User: What chemical problem does this site on the mRNA interferase RelE/StbE from Bacillales pose for a nanobody?

Target: MKTLEDLQKIIIEKYGVELKFTEEVKKDLKAVNKGKRQSILLEILRRAKNGPLFKPDGVAESLHGSLTGFAKIKSKSLNVRIIYRPVNDVPIRMEIIAIGPRDKRKAYKLAMERLDRFFAEMDD

Starting nanobody: QVQLQESGGGLVQAGGSLRLSCAASGSIFSFQVMGWYRQAPGKEREFVAGISIGGSTLYADSVKGRFTISRDNAKNTVYLQMNSLKPEDTAVYYCAVSLVDLGPGRWRRASEYDYWGQGTQVTVSS

Predicted starting complex, target first:
């Protein structure tokens, strides 16, 4: 998807963040209309610029349980949660695992269901 | 890739008016913040005005009441209407844009802007 590639170039050049998506997340993005997709991507850009790492190095807070080490971005207006793993490396990485409903049980369930494939795609 | 094209500068007598324009192209996103900076000879670049995509504005104290920032979101263009110009307004004026908006407290920071124009000269004669 050319739009995601352009976003990845911008975010690394401007904010020093390597943005990565699983194939499942690319499908999540294709399933929403163009306007909602762009608004979701803008929320990811906002987190990258504001600091995607866990406090105090960024603005994120870790989730709990099997999702320890993951962070969330909540959008009330878009009715979504975006779940990602911040990686404190050079460059800093944002690895997106799920884009789901704002209902935290559903979004977290979606992320938990994807953990094995997520690690297979990201930890090459 | 992203290009900013400024226009509307020139020479004007004190008390006169100018309207600057800056068209932004080459981005897949609408710019969330657009602004104007200026740099006089021998001085540091300073904030003049900023505007959010929603229309909220912020002005430097030295230009309040004289300058009006506006934008056309469909054209990705920001404008600066400059009235009651003074010789101390003489400077190169730069437009700047940001992909994201982290709040008006950040708009005064030049480092918060992702792309910059080449500048347009405004000269106000006494």
């Amino acid at each position: 998807m050319k739009t995601l590639e352009d976003l990845q170039k911008i975010i690394i050049e401007k904010y020093g963040v390597e943005l990565k998506f699983t194939e499942e997340v690319k499908k999540d993005l294709k399933a929403v209309n163009k306007g909602k997709r762009q608004s979701i991507l803008l929320e990811i850009l906002r987190r990258a610029k504001n600091g995607p790492l866990f406090k105090p190095d960024g603005v994120a807070e870790s989730l709990h349980g099997s999702l320890t080490g993951f962070a969330k971005i909540k959008s009330k207006s878009l009715n979504v949660r975006i779940i990602y793993r911040p990686v404190n490396d050079v460059p800093i990485r944002m690895e997106i695992i799920a884009i789901g409903p704002r209902d935290k049980r559903k979004a977290y369930k979606l992320a938990m269901e994807r953990l094995d494939r997520f690690f297979a795609e990201m930890d090459d | 890739q992203v290009q900013l094209q400024e226009s509307g500068g020139g020479l004007v007598q004190a008390g006169g008016s100018l309207r600057l324009s800056c068209a932004a192209s080459g981005s897949i996103f609408s710019f969330q913040v657009m602004g104007w900076y200026r740099q006089a000879p021998g001085k540091e670049r300073e904030f003049v005005a900023g505007i959010s995509i929603g229309g909220s504005t912020l002005y430097a104290d030295s230009v309040k009441g004289r300058f009006t920032i506006s934008r056309d979101n469909a054209k990705n263009t920001v404008y600066l209407q400059m009235n009651s110009l003074k010789p101390e307004d003489t400077a190169v004026y730069y437009c700047a844009v940001s992909l994201v908006d982290l709040g008006p407290g950040r708009w005064r920071r030049a480092s918060e802007y992702d792309y910059w124009g080449q500048g347009t000269q405004v000269t106000v004669s006494s």

Model: The site is helical and mixes greasy side chains (Leu7, Ile10, Leu41, Leu42, Leu45) with positive ones (Lys14, Arg46, Lys49). A binder has to cover the former without burying the latter unpartnered. The structures and the direction of every binding change are computed predictions, with no measurement to confirm them. Nanobody numbering simply runs along the sequence.

User: What happens on changing the nanobody's aspartate 114 to glycine, in CDR3?

Model: That is computed to be strongly unfavorable. Asp114 packs against the target's Lys14 and Tyr15, hydrogen bonding to Tyr15 and, through backbone, to Lys14. With glycine, no reliable binding arrangement emerges. Losing the carboxylate and loosening the loop could both contribute.

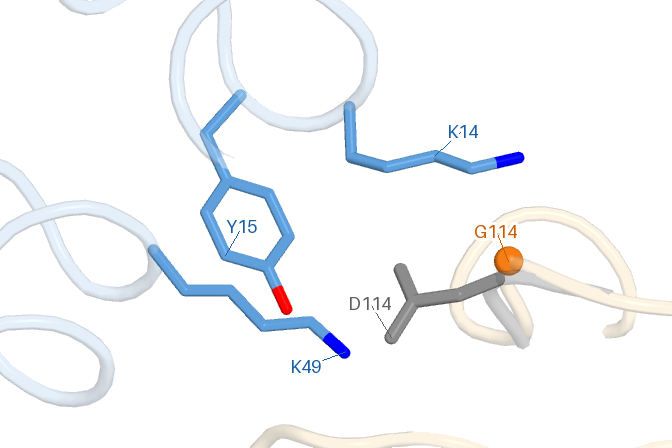
Aspartate 114 to glycine, overlaid on the earlier pose, with the old side chain gray, the new residue orange and target Lys14, Tyr15 and Lys49 blue. In every panel, a dashed line is a polar contact in that particular model; only those that persist from model to model count as bonds in the text.

User: And its neighbor, tyrosine 115 to glutamine?

Model: The calculation heavily disfavors it. Tyr115 rests against the target's Lys14, whereas the glutamine candidate cannot be placed with confidence. A broad ring probably covers lysine's hydrocarbon stem better than a flexible amide does.

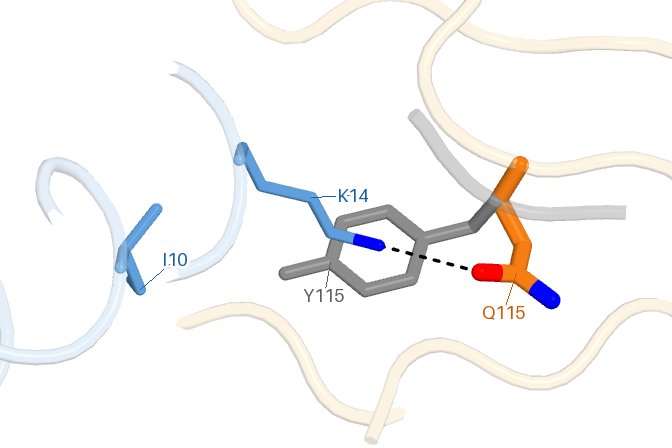
Tyrosine 115 to glutamine, with target Ile10 and Lys14.

User: What about valine 100 to leucine, arginine 106 to leucine and glutamate 112 to leucine, all in CDR3?

Model: Together they are predicted to be very damaging. Val100 sits against the target's Leu45, Arg46 and Lys49, Arg106 grazes Asn50, and Glu112 makes a salt bridge and a backbone hydrogen bond with Lys49. The candidate has no dependable pose. Removing the partner for that positive charge is a plausible cause, though no substitution is isolated.

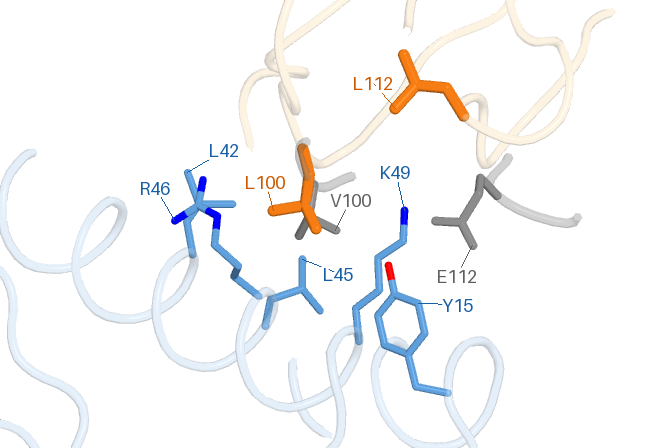
Valine 100 to leucine and glutamate 112 to leucine, with target Tyr15, Leu42, Leu45, Arg46 and Lys49.

User: How does aspartate 114 to glutamate fare?

Model: It is expected to help, and this candidate becomes the working design. Glu114 keeps aspartate's packing and hydrogen bonds with the target's Lys14 and Tyr15, and adds a salt bridge to Lys49. The extra methylene apparently lets the same negative charge reach that lysine without giving up the existing contacts.

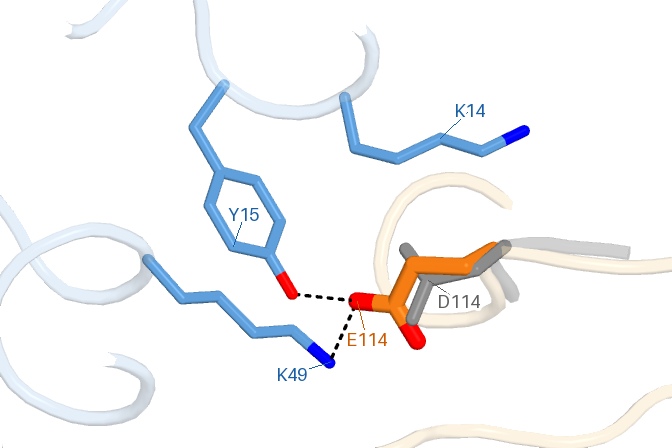
Aspartate 114 to glutamate, with target Lys14, Tyr15 and Lys49.

User: Suppose we change isoleucine 28 to leucine in CDR1, with glutamate 114 to arginine and tyrosine 115 to phenylalanine in CDR3?

Model: That set is computed to be highly unfavorable. In the working design, Ile28 has a backbone hydrogen bond to the target's Gln38, Glu114 links Lys14, Tyr15 and Lys49, and Tyr115 leans on Lys14. Afterward, the model finds no convincing fit. Arginine would put a positive charge between lysines, which makes it the main suspect, but the other changes may contribute.

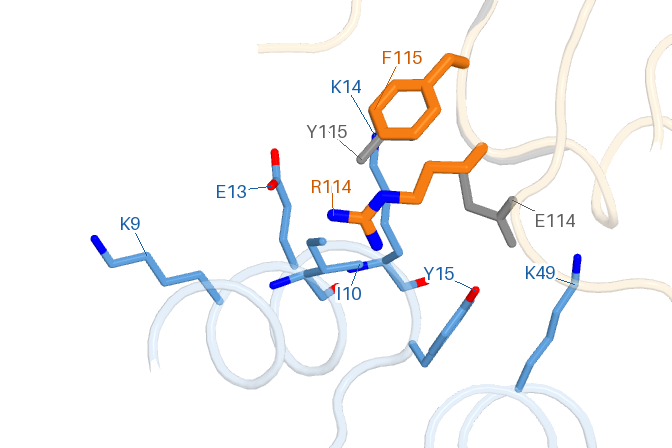
Glutamate 114 to arginine and tyrosine 115 to phenylalanine, overlaid on the earlier pose near target Ile10, Lys14, Tyr15 and Lys49.

User: What does aspartate 101 to glutamine do in CDR3?

Model: It is expected to hurt badly. Asp101 only brushes the target's Arg46 in the working design, yet glutamine leaves the complex without a trustworthy pose. So light a contact does not explain this. Aspartate may support the loop's shape or provide useful negative charge near the arginine.

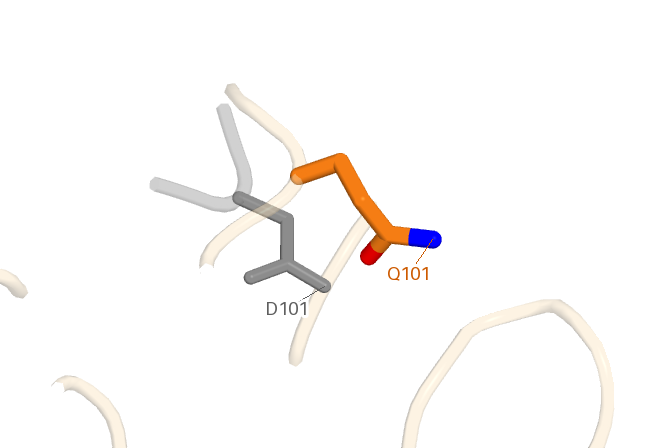
Aspartate 101 to glutamine, with no target residue close enough to draw.

User: And leucine 99 to isoleucine, in the same loop?

Model: The calculation disfavors it, so Leu99 stays. Either side chain packs against the target's Leu45, and the candidate even gains a backbone hydrogen bond between its Val100 and the target's Lys49. The contacts leave this result unexplained.

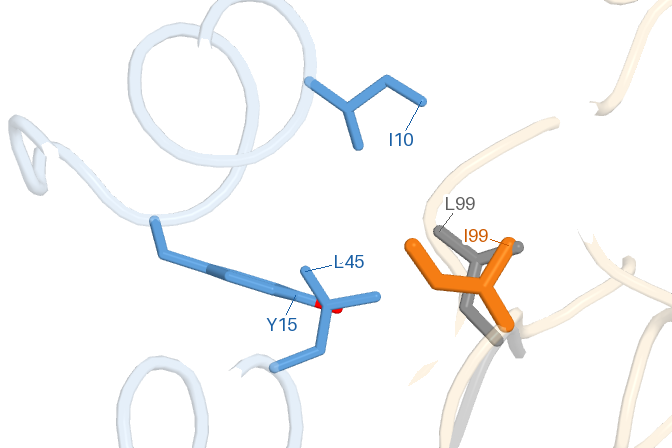
Leucine 99 to isoleucine, with target Ile10, Tyr15 and Leu45.

User: What about serine 52 to asparagine, in CDR2?

Model: It is predicted to be tolerated, with essentially no change, and is not carried forward. Neither residue has a lasting contact with the target, so exchanging these small polar groups presumably leaves the interface alone.

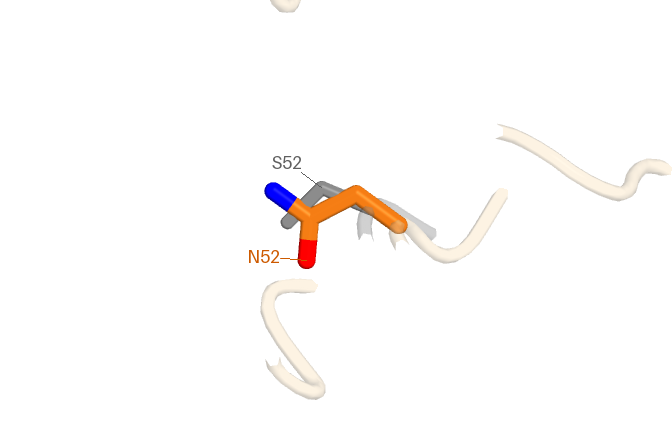
Serine 52 to asparagine, with no target residue within drawing range.

User: Take phenylalanine 29 to methionine in CDR1, plus leucine 99 to aspartate and valine 100 to leucine in CDR3. What follows?

Model: The combination is predicted to be severely damaging. Phe29 covers the target's Leu7, Leu41 and Leu45, while Leu99 and Val100 also meet Leu45, with Val100 extending to Arg46 and Lys49. No credible pose remains. Burying aspartate against a hydrophobic patch is likely costly, although losing the ring or enlarging position 100 could matter too.

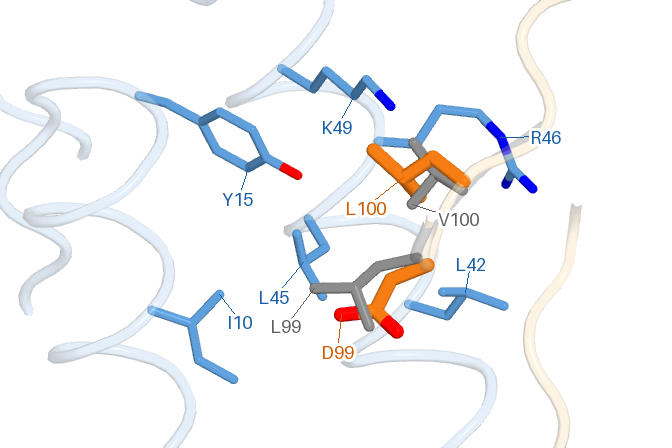
Leucine 99 to aspartate and valine 100 to leucine, overlaid on the earlier pose near target Ile10, Leu42, Leu45, Arg46 and Lys49.

User: How about phenylalanine 29 to tyrosine, alongside serine 98 to aspartate and aspartate 101 to glycine in CDR3?

Model: These are strongly disfavored by the calculation. Beforehand, Phe29 lies on the target's leucines, Ser98 hydrogen bonds to Lys49, and Asp101 skims Arg46. Afterward, the placement is too uncertain to assign contacts. Tyrosine might bury a hydroxyl among nonpolar groups, and the candidate also lacks Asp101, whose replacement by glutamine alone is predicted to be costly. The effects cannot be separated.

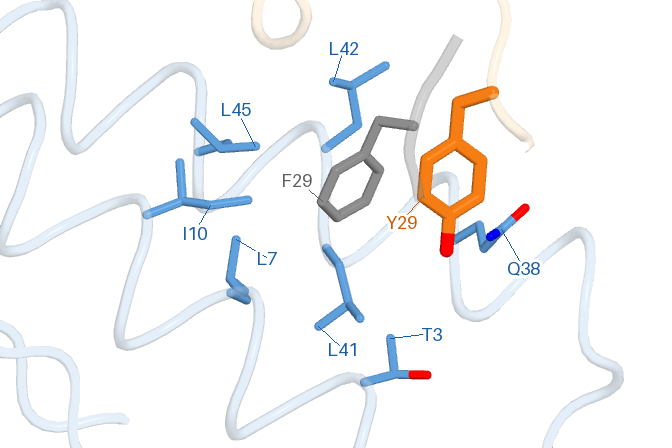
Phenylalanine 29 to tyrosine, overlaid on the earlier pose near target Leu7, Gln38, Leu41, Leu42 and Leu45.

User: What comes of serine 30 to glycine in CDR1, leucine 58 to aspartate in CDR2 and alanine 110 to glutamate in CDR3?

Model: This candidate is computed to be favorable and takes over as the working design. None of these positions touches the target consistently, before or after, but the nanobody's Val100 gains a backbone hydrogen bond to Lys49. That bond also appears in the disfavored Ile99 candidate, so it is an incomplete explanation. Added negative charge may suit the basic site, or the loops may settle differently.

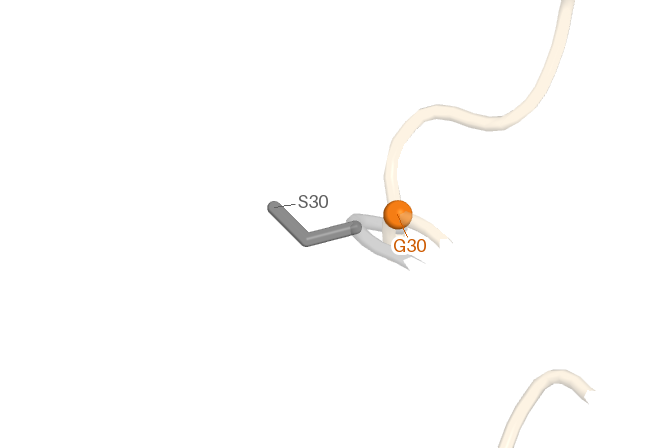
Serine 30 to glycine, with no target residue near enough to show.

User: And glycine 54 to aspartate in CDR2, with serine 98 to alanine and leucine 99 to isoleucine in CDR3?

Model: They are predicted to be advantageous, and all are carried into the working design. Position 54 stays clear of the target. Ala98 gives up serine's hydrogen bond and only grazes Lys49, while Ile99 keeps the Leu45 contact and also meets Ile10. In CDR1, Ile28 now packs against the target's Asp6 and Phe29 against Thr3, suggesting a snugger overall fit. Since Ile99 alone is disfavored in the earlier background, the credit belongs to the combination.

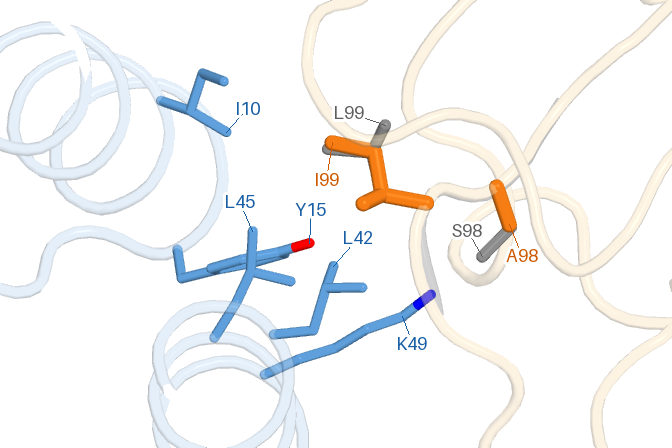
Serine 98 to alanine and leucine 99 to isoleucine, with target Ile10, Tyr15, Leu42, Leu45 and Lys49.

User: What about glutamine 32 to tryptophan in CDR1, with arginine 106 to tyrosine and glutamate 112 to tyrosine in CDR3?

Model: Expect these to hurt greatly. In the working design, Gln32 hydrogen bonds to the target's Arg46, Arg106 lightly touches Asn50, and Glu112 pairs with Lys49. The aromatic candidate has no well-defined pose. Bulky rings may crowd these polar sites, and tyrosine cannot replace the salt bridge, though neither explanation is tested alone.

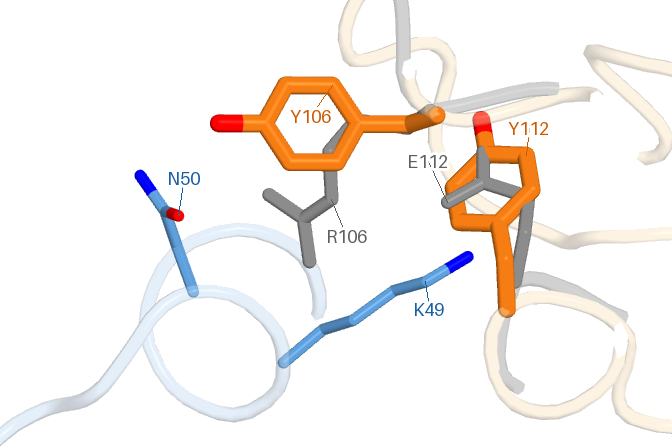
Arginine 106 to tyrosine and glutamate 112 to tyrosine, overlaid on the earlier pose near target Lys49 and Asn50.

User: Within CDR3, how do leucine 102 to phenylalanine, arginine 106 to lysine and tyrosine 115 to threonine fare?

Model: They are computed to be very unfavorable. Leu102 lies against the target's Lys49 and Asn50, Arg106 just reaches Asn50, and Tyr115 covers Lys14. With the substitutions, no reliable arrangement is found. Losing the ring at 115 echoes the glutamine result, although phenylalanine at 102 may also fit poorly.

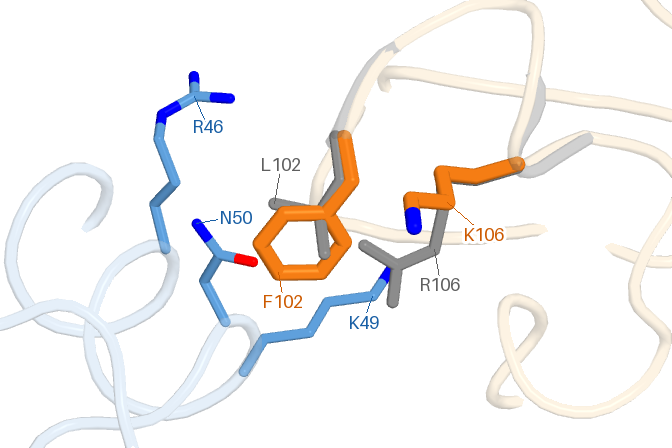
Leucine 102 to phenylalanine and arginine 106 to lysine, overlaid on the earlier pose near target Arg46, Lys49 and Asn50.

User: And isoleucine 28 to valine in CDR1, with isoleucine 99 to leucine and leucine 102 to serine in CDR3?

Model: The calculation disfavors them by a wide margin. Val28 keeps the backbone hydrogen bond to the target's Gln38 but loses the packing on Asp6. Leu99 meets Ile10 and Leu45 just as isoleucine does. Ser102 trades packing against Lys49 and Asn50 for a hydrogen bond to Asn50, and Val100 picks up the target's Leu42. The gains seemingly fail to repay the packing lost by shrinking side chains.

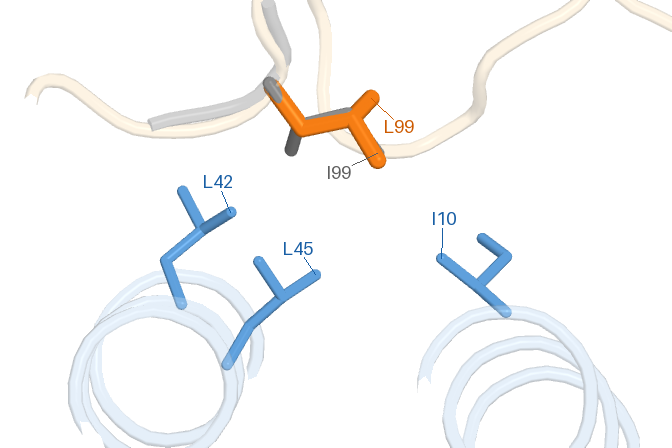
Isoleucine 99 to leucine, with target Ile10, Leu42 and Leu45.

User: What about phenylalanine 29 to leucine and glutamine 32 to phenylalanine in CDR1, with glutamate 114 to aspartate in CDR3?

Model: That is predicted to be highly damaging. Phe29 spans the target's Thr3, Leu7, Ile10, Gln38, Leu41 and Leu42, whereas leucine retains only Gln38 and Leu42. Phe32 packs on Leu42 but forfeits glutamine's hydrogen bond to Arg46. Asp114 holds Lys14 and Tyr15 but loses the Lys49 salt bridge. Both hydrophobic coverage and polar pairing shrink, and each probably contributes.

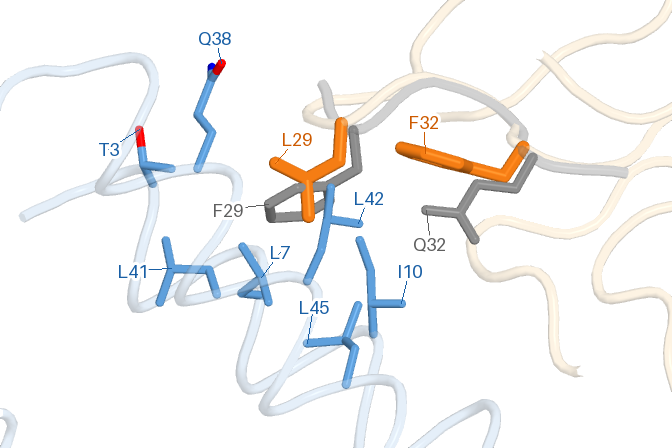
Phenylalanine 29 to leucine and glutamine 32 to phenylalanine, with target Thr3, Leu7, Ile10, Gln38, Leu41, Leu42 and Leu45.

User: Which design comes out best overall?

Model: The working design, carrying Gly30, Asp54, Asp58, Ala98, Ile99, Glu110 and Glu114. Its modelled interface is confident, and it is predicted to bind far better than the starting nanobody.

Final nanobody: QVQLQESGGGLVQAGGSLRLSCAASGSIFGFQVMGWYRQAPGKEREFVAGISIDGSTDYADSVKGRFTISRDNAKNTVYLQMNSLKPEDTAVYYCAVAIVDLGPGRWRRESEYEYWGQGTQVTVSS

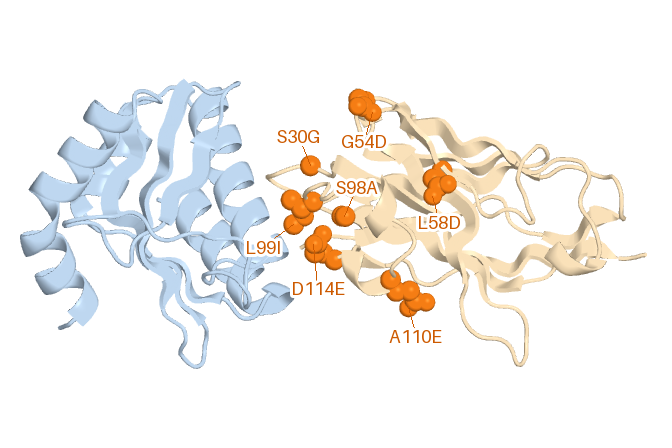
The final complex, with the target pale blue, the nanobody pale orange and side chains that differ from the start as orange spheres.

User: So what does this target want from a binder?

Model: The predictions favor a nonpolar core flanked by partners for the target's positive charges. The nanobody's Phe29 spreads a ring over the patch around Leu7, Ile10, Leu41 and Leu42, while the aliphatic Ile28, Ile99, Val100 and Leu102 extend the packing from Asp6 across Leu45 to Asn50. Glu112 and Glu114 pair with the target's Lys49, Gln32 and Asp101 hydrogen bond with Arg46, and Tyr115 covers Lys14.

Single substitutions give the clearest support: a long acidic side chain at 114, aspartate at 101 and tyrosine at 115. Combined substitutions suggest, less firmly, that added acids outside the contact surface are acceptable. The predictions argue against removing the acids that face the target, putting positive charge between its lysines, and shrinking or polarizing the side chains that cover its hydrophobic patch.